# Side-chain changes at a nanobody interface with a DUF4382 protein

The starting design was a nanobody (VHH) of 117 residues with no reliably modelled position on its target, a DUF4382 domain-containing protein from a Gemmatimonadota bacterium. All structures and effects on binding described here were computed, and none has been tested by experiment.

Target sequence: MTVGLAALVAAACPYDRLLTSNGGLAISGGGGGSGPDALFFLVQPNDATAGNIITPAIQVEVLDSLRRPDTAYVNAITMSFAVNNVGARLSGTLSVVPVNGIASFGDLVVDKSASGFILRADGPGALTKTSTPFTIFAP

Starting design: QVQLQESGGGLVQPGGSLRLSCAASGSISGIDLMGWYRQAPGKQRELVAAILSDGTTYYADSVKGRFTISRDNAKNTVYLQMNSLKPEDTAVYYCTAHNDADPEFYWGQGTQVTVSS

Computed backbone of the complex, before any changes:
């Protein structure tokens, strides 16, 4: 078992870009895999009242192609409606750069009541993801 | 393009049951969310139930315990079992489907459910 061959690369070198001295195992670690990132709703949109902030904050995690947190993702995650049967407006901070792979949307507001709203998260280099349905009640 | 075809609607007495079906065809690769919305005359379209490809389900409070959503991923078909039907369940029921990689939500033409004594 030579798992230590890759692990013997000195910590002072970039973990994923330098040669390995024993067998050419120069695995580029972190964030990459072999495909696009994915998005995942860690905290789904909760039901709320029209005109009020949706609480708790909606959280979207960025995952690499191996389904691990992509803490190196630097682009903003954008929130929009996937389903909006009543022409409501989504307001607040709609574009959030993740911190440690998590984009937190803490001030989103929907201005019209309806059931069955669905949000959509997008980011460059990541597959899109829809939320579960939620209801906005009349004030 | 996704085409959705609903079936199974009809007239039923209060307390009765119906089973709705919706088959998806066309560009069906990658459909994750499928579900049912309904619209009664003069009212907004509202959520009834939704189901993801992994089996996760969601229900409106008004139908919990009476309606069951299910799907057959191999046939790209979603079902709604409606038990203990009430007059307030009278509506046109619309099937919907969504592909995560595509911003479009697709809607069926609707099937009428009427609950009347």
């Amino acid at each position: 078992m030579t798992v230590g061959l890759a692990a013997l690369v000195a910590a002072a070198c970039p973990y994923d870009r330098l040669l390995t001295s024993n067998g050419g195992l120069a695995i580029s670690g972190g964030g990459g895999g072999s495909g696009p990132d994915a998005l995942f709703f860690l905290v789904q949109p909760n039901d709320a009242t029209a005109g009020n902030i949706i609480t708790p904050a909606i959280q979207v995690e960025v995952l690499d192609s191996l389904r691990r947190p992509d803490t190196a993702y630097v682009n903003a995650i954008t929130m929009s409606f996937a389903v909006n049967n009543v022409g409501a407006r989504l307001s607040g901070t709609l574009s959030v750069v993740p911190v440690n792979g998590i984009a937190s949307f803490g001030d989103l507001v929907v201005d019209k009541s309806a059931s069955g709203f669905i949000l959509r998260a997008d980011g460059p280099g990541a597959l899109t993801k829809t939320s579960t349905p939620f209801t906005i009640f009349a004030p | 393009q996704v085409q959705l075809q609903e079936s199974g609607g009809g007239l039923v007495q209060p307390g009765g049951s119906l089973r709705l079906s919706c088959a998806a065809s066309g560009s069906i690769s990658g459909i994750d969310l499928m579900g049912w919305y309904r619209q009664a005359p003069g009212k907004q379209r509202e959520l009834v139930a939704a189901i993801l490809s992994d089996g996760t389900t969601y229900y409106a409070d008004s139908v919990k315990g009476r309606f069951t959503i299910s799907r057959d991923n191999a046939k790209n078909t979603v079902y709604l079992q409606m038990n203990s039907l009430k007059p307030e369940d009278t509506a046109v029921y619309y099937c919907t489907a969504h592909n995560d990689a595509d911003p479009e939500f697709y809607w069926g033409q609707g099937t009428q459910v009427t609950v009347s004594s």

Residues were numbered sequentially along each chain, not by an antibody scheme. Each variant was built on, and compared with, the best design up to that point, termed the working design.

## 1. Proline 103 to tyrosine

Mutating proline 103 to tyrosine in the binder's CDR3 was predicted to be deleterious. Tyrosine would loosen the backbone and add an aromatic ring, but neither design had a dependable placement, so contacts could not explain the result.

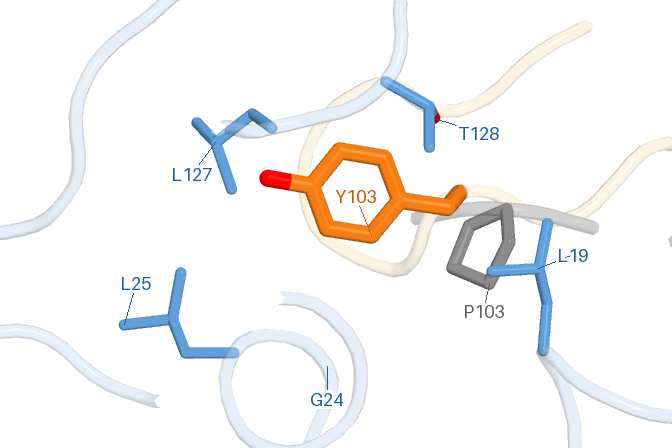
Proline 103 to tyrosine near target Leu19, Leu25 and Leu127, with the old binder laid onto the new pose (old side chain gray, new orange, target blue). The close-ups each come from a single predicted structure, whose polar contacts are dashed; the description keeps to bonds found in a majority of the models.

## 2. Proline 103 to leucine

Changing proline 103 to leucine had a negative predicted effect, and the placement remained uncertain. Both replacements removed proline's constraint on the backbone, suggesting that the loop benefited from stiffness. Pro103 was retained.

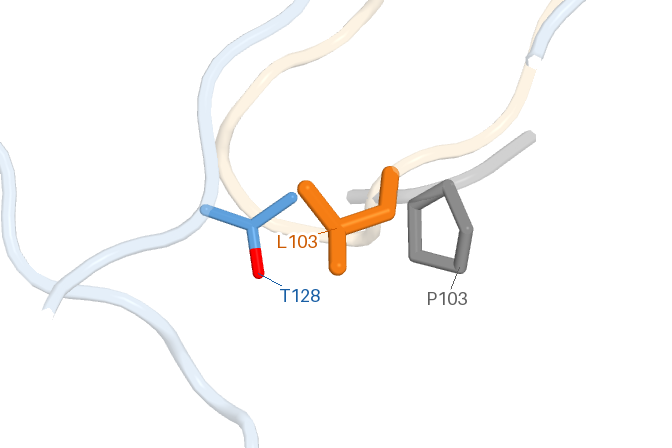
Proline 103 to leucine near target Thr128, with the old binder laid onto the new pose.

## 3. Tyrosine 58 to leucine

Predicted affinity fell on mutating tyrosine 58 to leucine in CDR2. Leucine preserved hydrophobicity without the ring or hydroxyl, but there was no trustworthy interface in which to trace the cost.

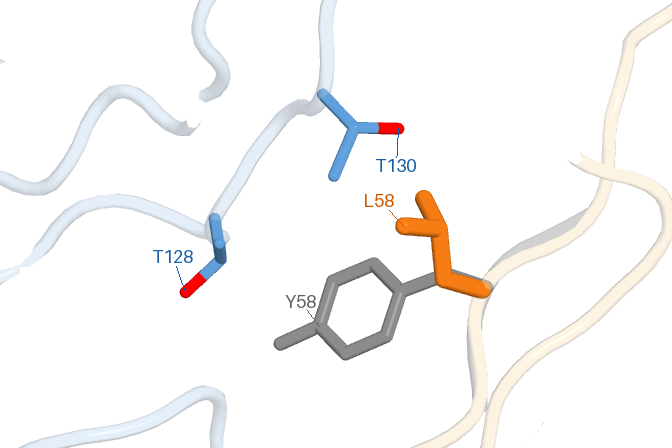
Tyrosine 58 to leucine near target Thr128 and Thr130, with the old binder laid onto the new pose.

## 4. Tyrosine 58 to asparagine

The mutation of tyrosine 58 to asparagine was inferior by the score. This smaller, polar residue also left the binding position unresolved, and Tyr58 stayed in the working design.

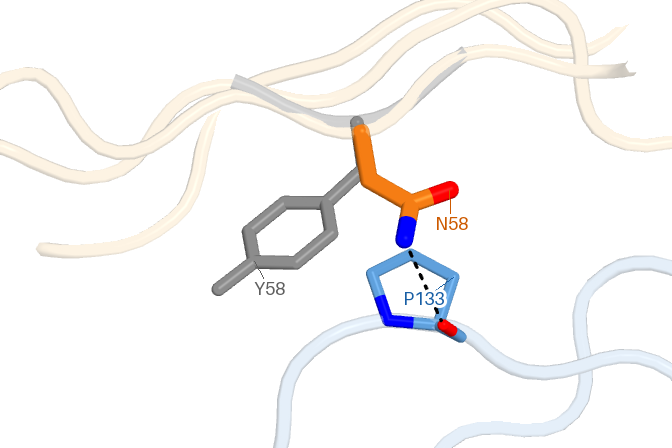
Tyrosine 58 to asparagine near target Pro133, with the old binder laid onto the new pose.

## 5. Glycine 30 to asparagine

Changing glycine 30 to asparagine in CDR1 was predicted to stabilize the complex, and the mutation was carried forward. The nanobody now took up a defined position, although Asn30 made no consistent contact with the target. The benefit may have been indirect, since replacing glycine narrows the conformations open to a loop.

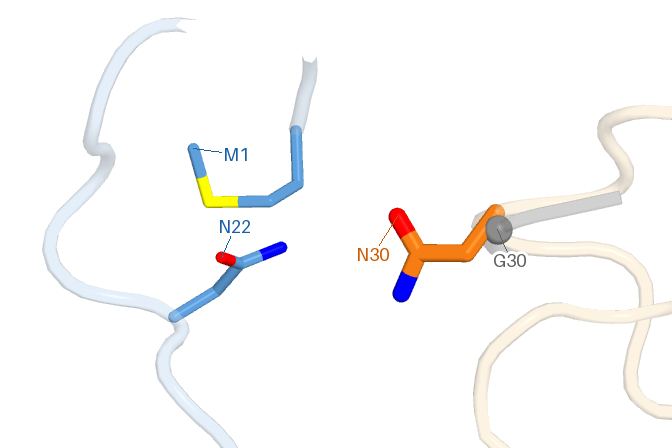
Glycine 30 to asparagine near target Met1 and Asn22, with the old binder laid onto the new pose.

## 6. Phenylalanine 105 to leucine

Predicted affinity rose with the mutation of phenylalanine 105 to leucine in CDR3, which joined the working design. Phe105 had rested against target Ala82, Val83, Ile118 and Thr130, whereas Leu105 reached only Ala82 and Val83.

The nanobody also moved. Its Leu33 met target Ile118, and its Arg45 hydrogen-bonded to target Asn85 through both backbone and side chain, while binder Asp100 lost a salt bridge to target Lys129. The smaller hydrophobic residue may have let the surrounding surfaces fit together better.

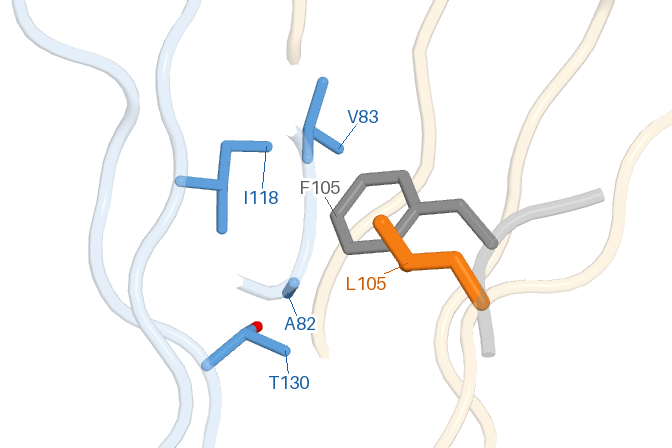
Phenylalanine 105 to leucine beside target Ala82, Val83, Ile118 and Thr130.

## 7. Aspartate 100 to glycine

Mutating aspartate 100 to glycine in CDR3 was predicted to destabilize the complex severely. The backbone of Asp100 had hydrogen-bonded to target Thr128, but the variant could no longer be placed reliably. Glycine can form the same bond, so added flexibility or the loss of negative charge was a likelier cause.

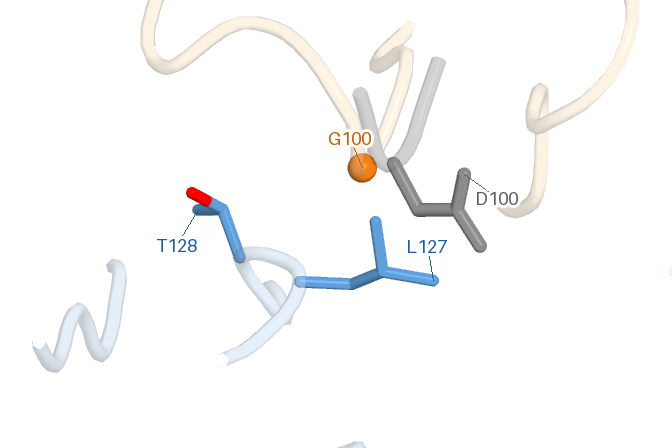
Aspartate 100 to glycine beside target Leu127 and Thr128.

## 8. Tyrosine 58 to serine

The predicted effect of changing tyrosine 58 to serine was strongly negative. Tyr58 had lain against target Thr132 and Pro133, and with serine the binding position became uncertain. In this background the ring apparently supplied packing that the interface needed.

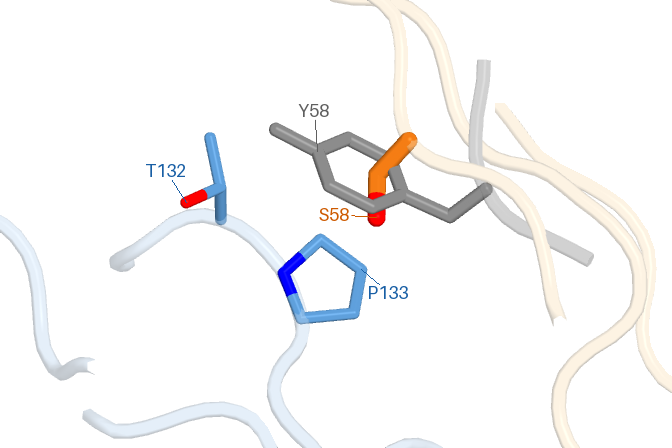
Tyrosine 58 to serine beside target Thr132 and Pro133.

## 9. Leucine 52 to histidine and aspartate 100 to glycine

Combining leucine 52 to histidine in CDR2 with aspartate 100 to glycine was predicted to be deleterious, and neither was kept. Leu52 had touched target Thr132, whereas His52 hydrogen-bonded to target Thr130. Gly100 retained the bond to target Thr128 and added another between the two backbones.

However, the nanobody was repositioned: its Gln44 left target Val86, and its Arg45 lost packing and a side-chain hydrogen bond with target Asn85. The penalty was milder than for Gly100 alone, suggesting partial compensation by His52.

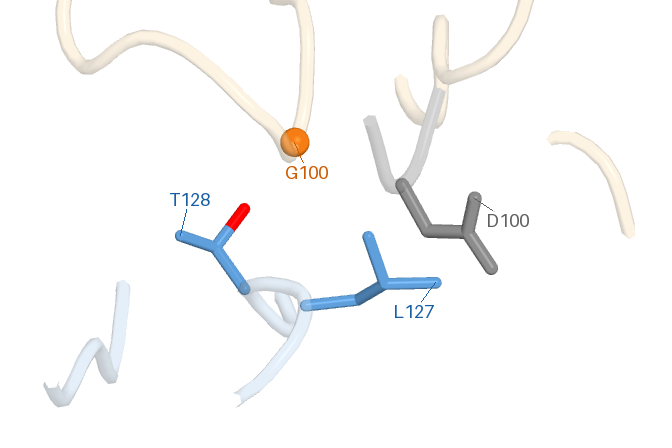
Aspartate 100 to glycine beside target Leu127 and Thr128.

## 10. Leucine 52 to histidine and tyrosine 58 to serine

Predicted affinity rose sharply when leucine 52 to histidine was paired with tyrosine 58 to serine, and both entered the working design. Like leucine, His52 lay against target Thr132, but it also hydrogen-bonded to the Thr130 side chain and to the backbone of Thr130 and Ser131. Ser58 kept contact with target Pro133 while giving up Thr132. In CDR1, Asp32 gained hydrogen bonds to target Thr130 and Leu33 settled against it, although binder Leu105 lost target Val83.

Ser58 alone had been strongly unfavorable, so its effect depended on position 52. Histidine offers hydrogen-bonding groups that leucine lacks, which plausibly suited this hydroxyl-rich target loop, and serine may have made room for the arrangement. His52 was never tried alone.

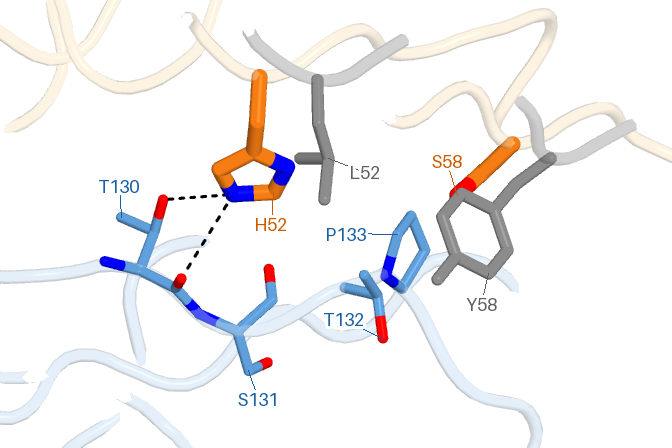
Leucine 52 to histidine and tyrosine 58 to serine beside target Thr130, Ser131, Thr132 and Pro133.

## 11. Aspartate 100 to threonine

The variant changing aspartate 100 to threonine was inferior by the score. Thr100 preserved the backbone hydrogen bonds to target Thr128 but lost aspartate's contact with target Leu127, and binder His98 no longer rested on Thr128. Those bonds were thus not the whole contribution of this position, where side-chain shape or charge probably also mattered.

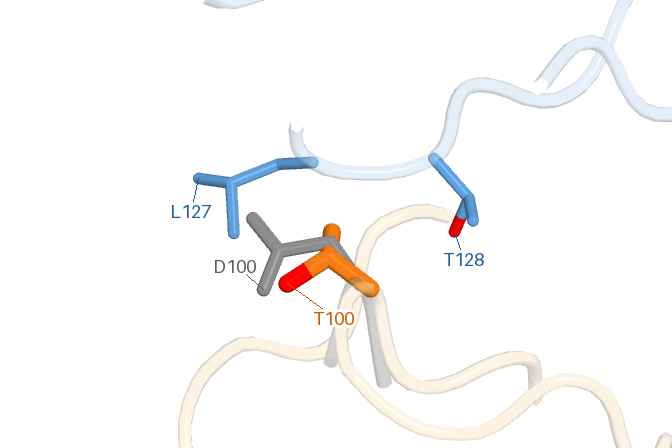
Aspartate 100 to threonine beside target Leu127 and Thr128.

## 12. Serine 58 to histidine

Mutating serine 58 to histidine had a negative predicted effect. Both residues touched target Pro133, so the contacts did not account for the difference. The ring found no new partner and may simply have been unneeded bulk alongside His52.

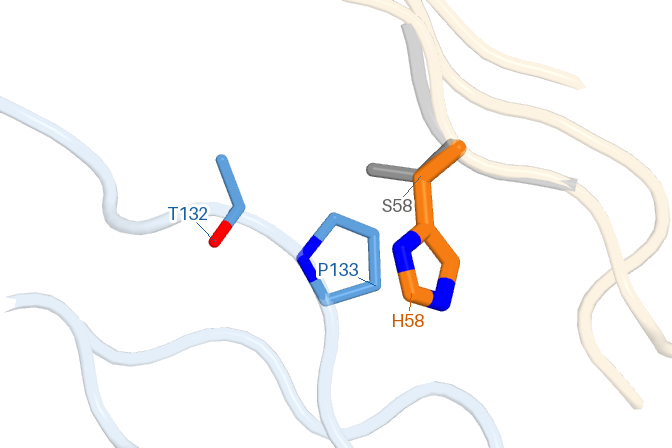
Serine 58 to histidine beside target Thr132 and Pro133.

## 13. Aspartate 32 to alanine

Changing aspartate 32 to alanine in CDR1 was predicted to be highly deleterious. Asp32 had lain against target Lys129 and hydrogen-bonded to both the backbone and side chain of target Thr130. Alanine has no polar side-chain atoms, and the variant had no dependable placement. The carboxylate therefore appeared to be an anchor, perhaps aided by the lysine's positive charge.

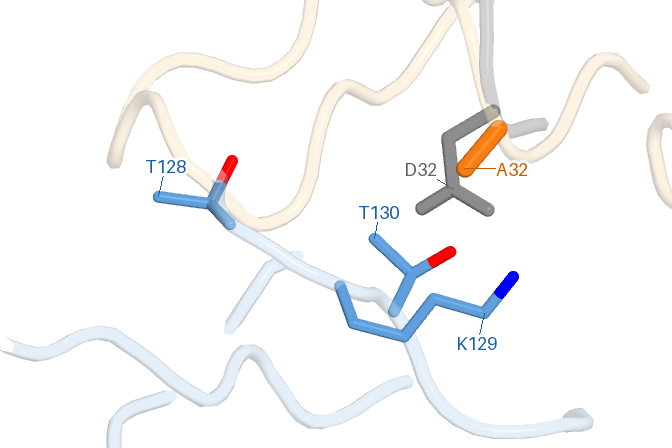
Aspartate 32 to alanine near target Thr128, Lys129 and Thr130, with the variant laid onto the earlier design's pose.

## 14. Aspartate 100 to histidine

The mutation of aspartate 100 to histidine was predicted to destabilize the complex. His100 kept aspartate's contacts with target Leu127 and Thr128 and added a hydrogen bond to the Thr128 backbone. Yet the nanobody moved, separating its Leu33 from target Thr130 and breaking the hydrogen bonds from its Arg45 to target Asn85. The local gain seemed to be outweighed by these losses. Every replacement at this position had also removed a negative charge near target Lys129, a possible shared cost.

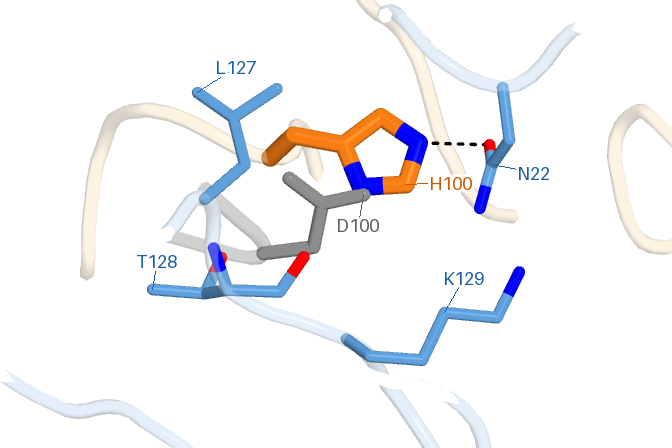
Aspartate 100 to histidine near target Asn22, Leu127, Thr128 and Lys129.

## 15. Threonine 56 to leucine and serine 58 to valine

Predicted affinity fell when threonine 56 to leucine was combined with serine 58 to valine in CDR2. Thr56 had only grazed target Thr132, and Leu56 found no lasting partner, while Val58 touched target Pro133 as serine had. Binder Leu33 lost contact with target Thr130, and His52 lost its bond to that side chain. The added hydrophobic bulk may have disturbed the polar network, but neither mutation could be blamed individually.

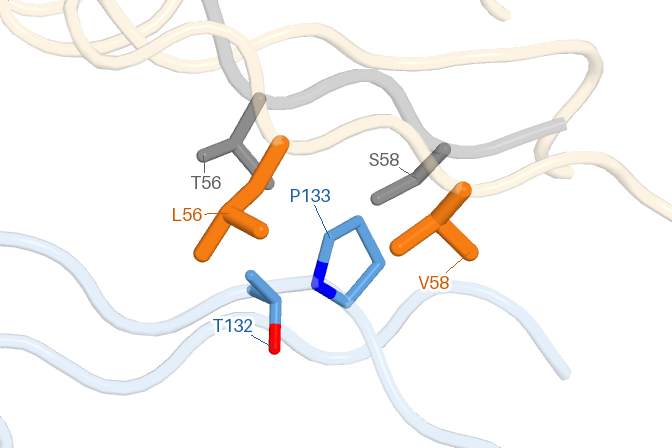
Threonine 56 to leucine and serine 58 to valine beside target Thr132 and Pro133.

## The final design and the requirements of the target

Variant 10 was the best overall, carrying Asn30, His52, Ser58 and Leu105. It was far superior to the starting design by the score, and its interface was modelled with confidence.

Final design: QVQLQESGGGLVQPGGSLRLSCAASGSISNIDLMGWYRQAPGKQRELVAAIHSDGTTSYADSVKGRFTISRDNAKNTVYLQMNSLKPEDTAVYYCTAHNDADPELYWGQGTQVTVSS

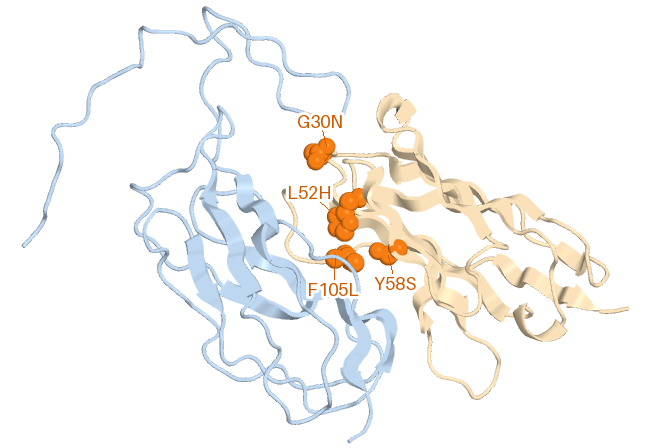
The final complex, with the target pale blue, the binder pale orange and side chains that differ from the start as orange spheres.

The predictions favored polar partners along the target loop from Leu127 to Pro133. Binder Asp32 and His52 hydrogen-bonded to target Thr130, while binder His98 and the backbone of Asp100 engaged target Thr128. Aspartate was preferred to every alternative tried at position 100. Small serine suited position 58, against target Pro133, but only in company with His52.

Across the target's strands, the models favored moderate hydrophobic side chains, with binder Leu105 on Ala82 and Leu33 on Ile118. Framework residues, never varied, extended the interface: Tyr37 and Trp107 met target Val83, Leu47 met Gly116 and Pro133, Gln44 met Val86, and Arg45 bonded to Asn85. Asparagine was preferred to glycine at binder position 30, and proline to tyrosine or leucine at 103, where its backbone ultimately bonded to target Arg120.

The predictions argued against removing either aspartate, adding bulk around positions 56 and 58 once His52 was present, or gaining a local hydrogen bond at the expense of those between binder Arg45 and target Asn85.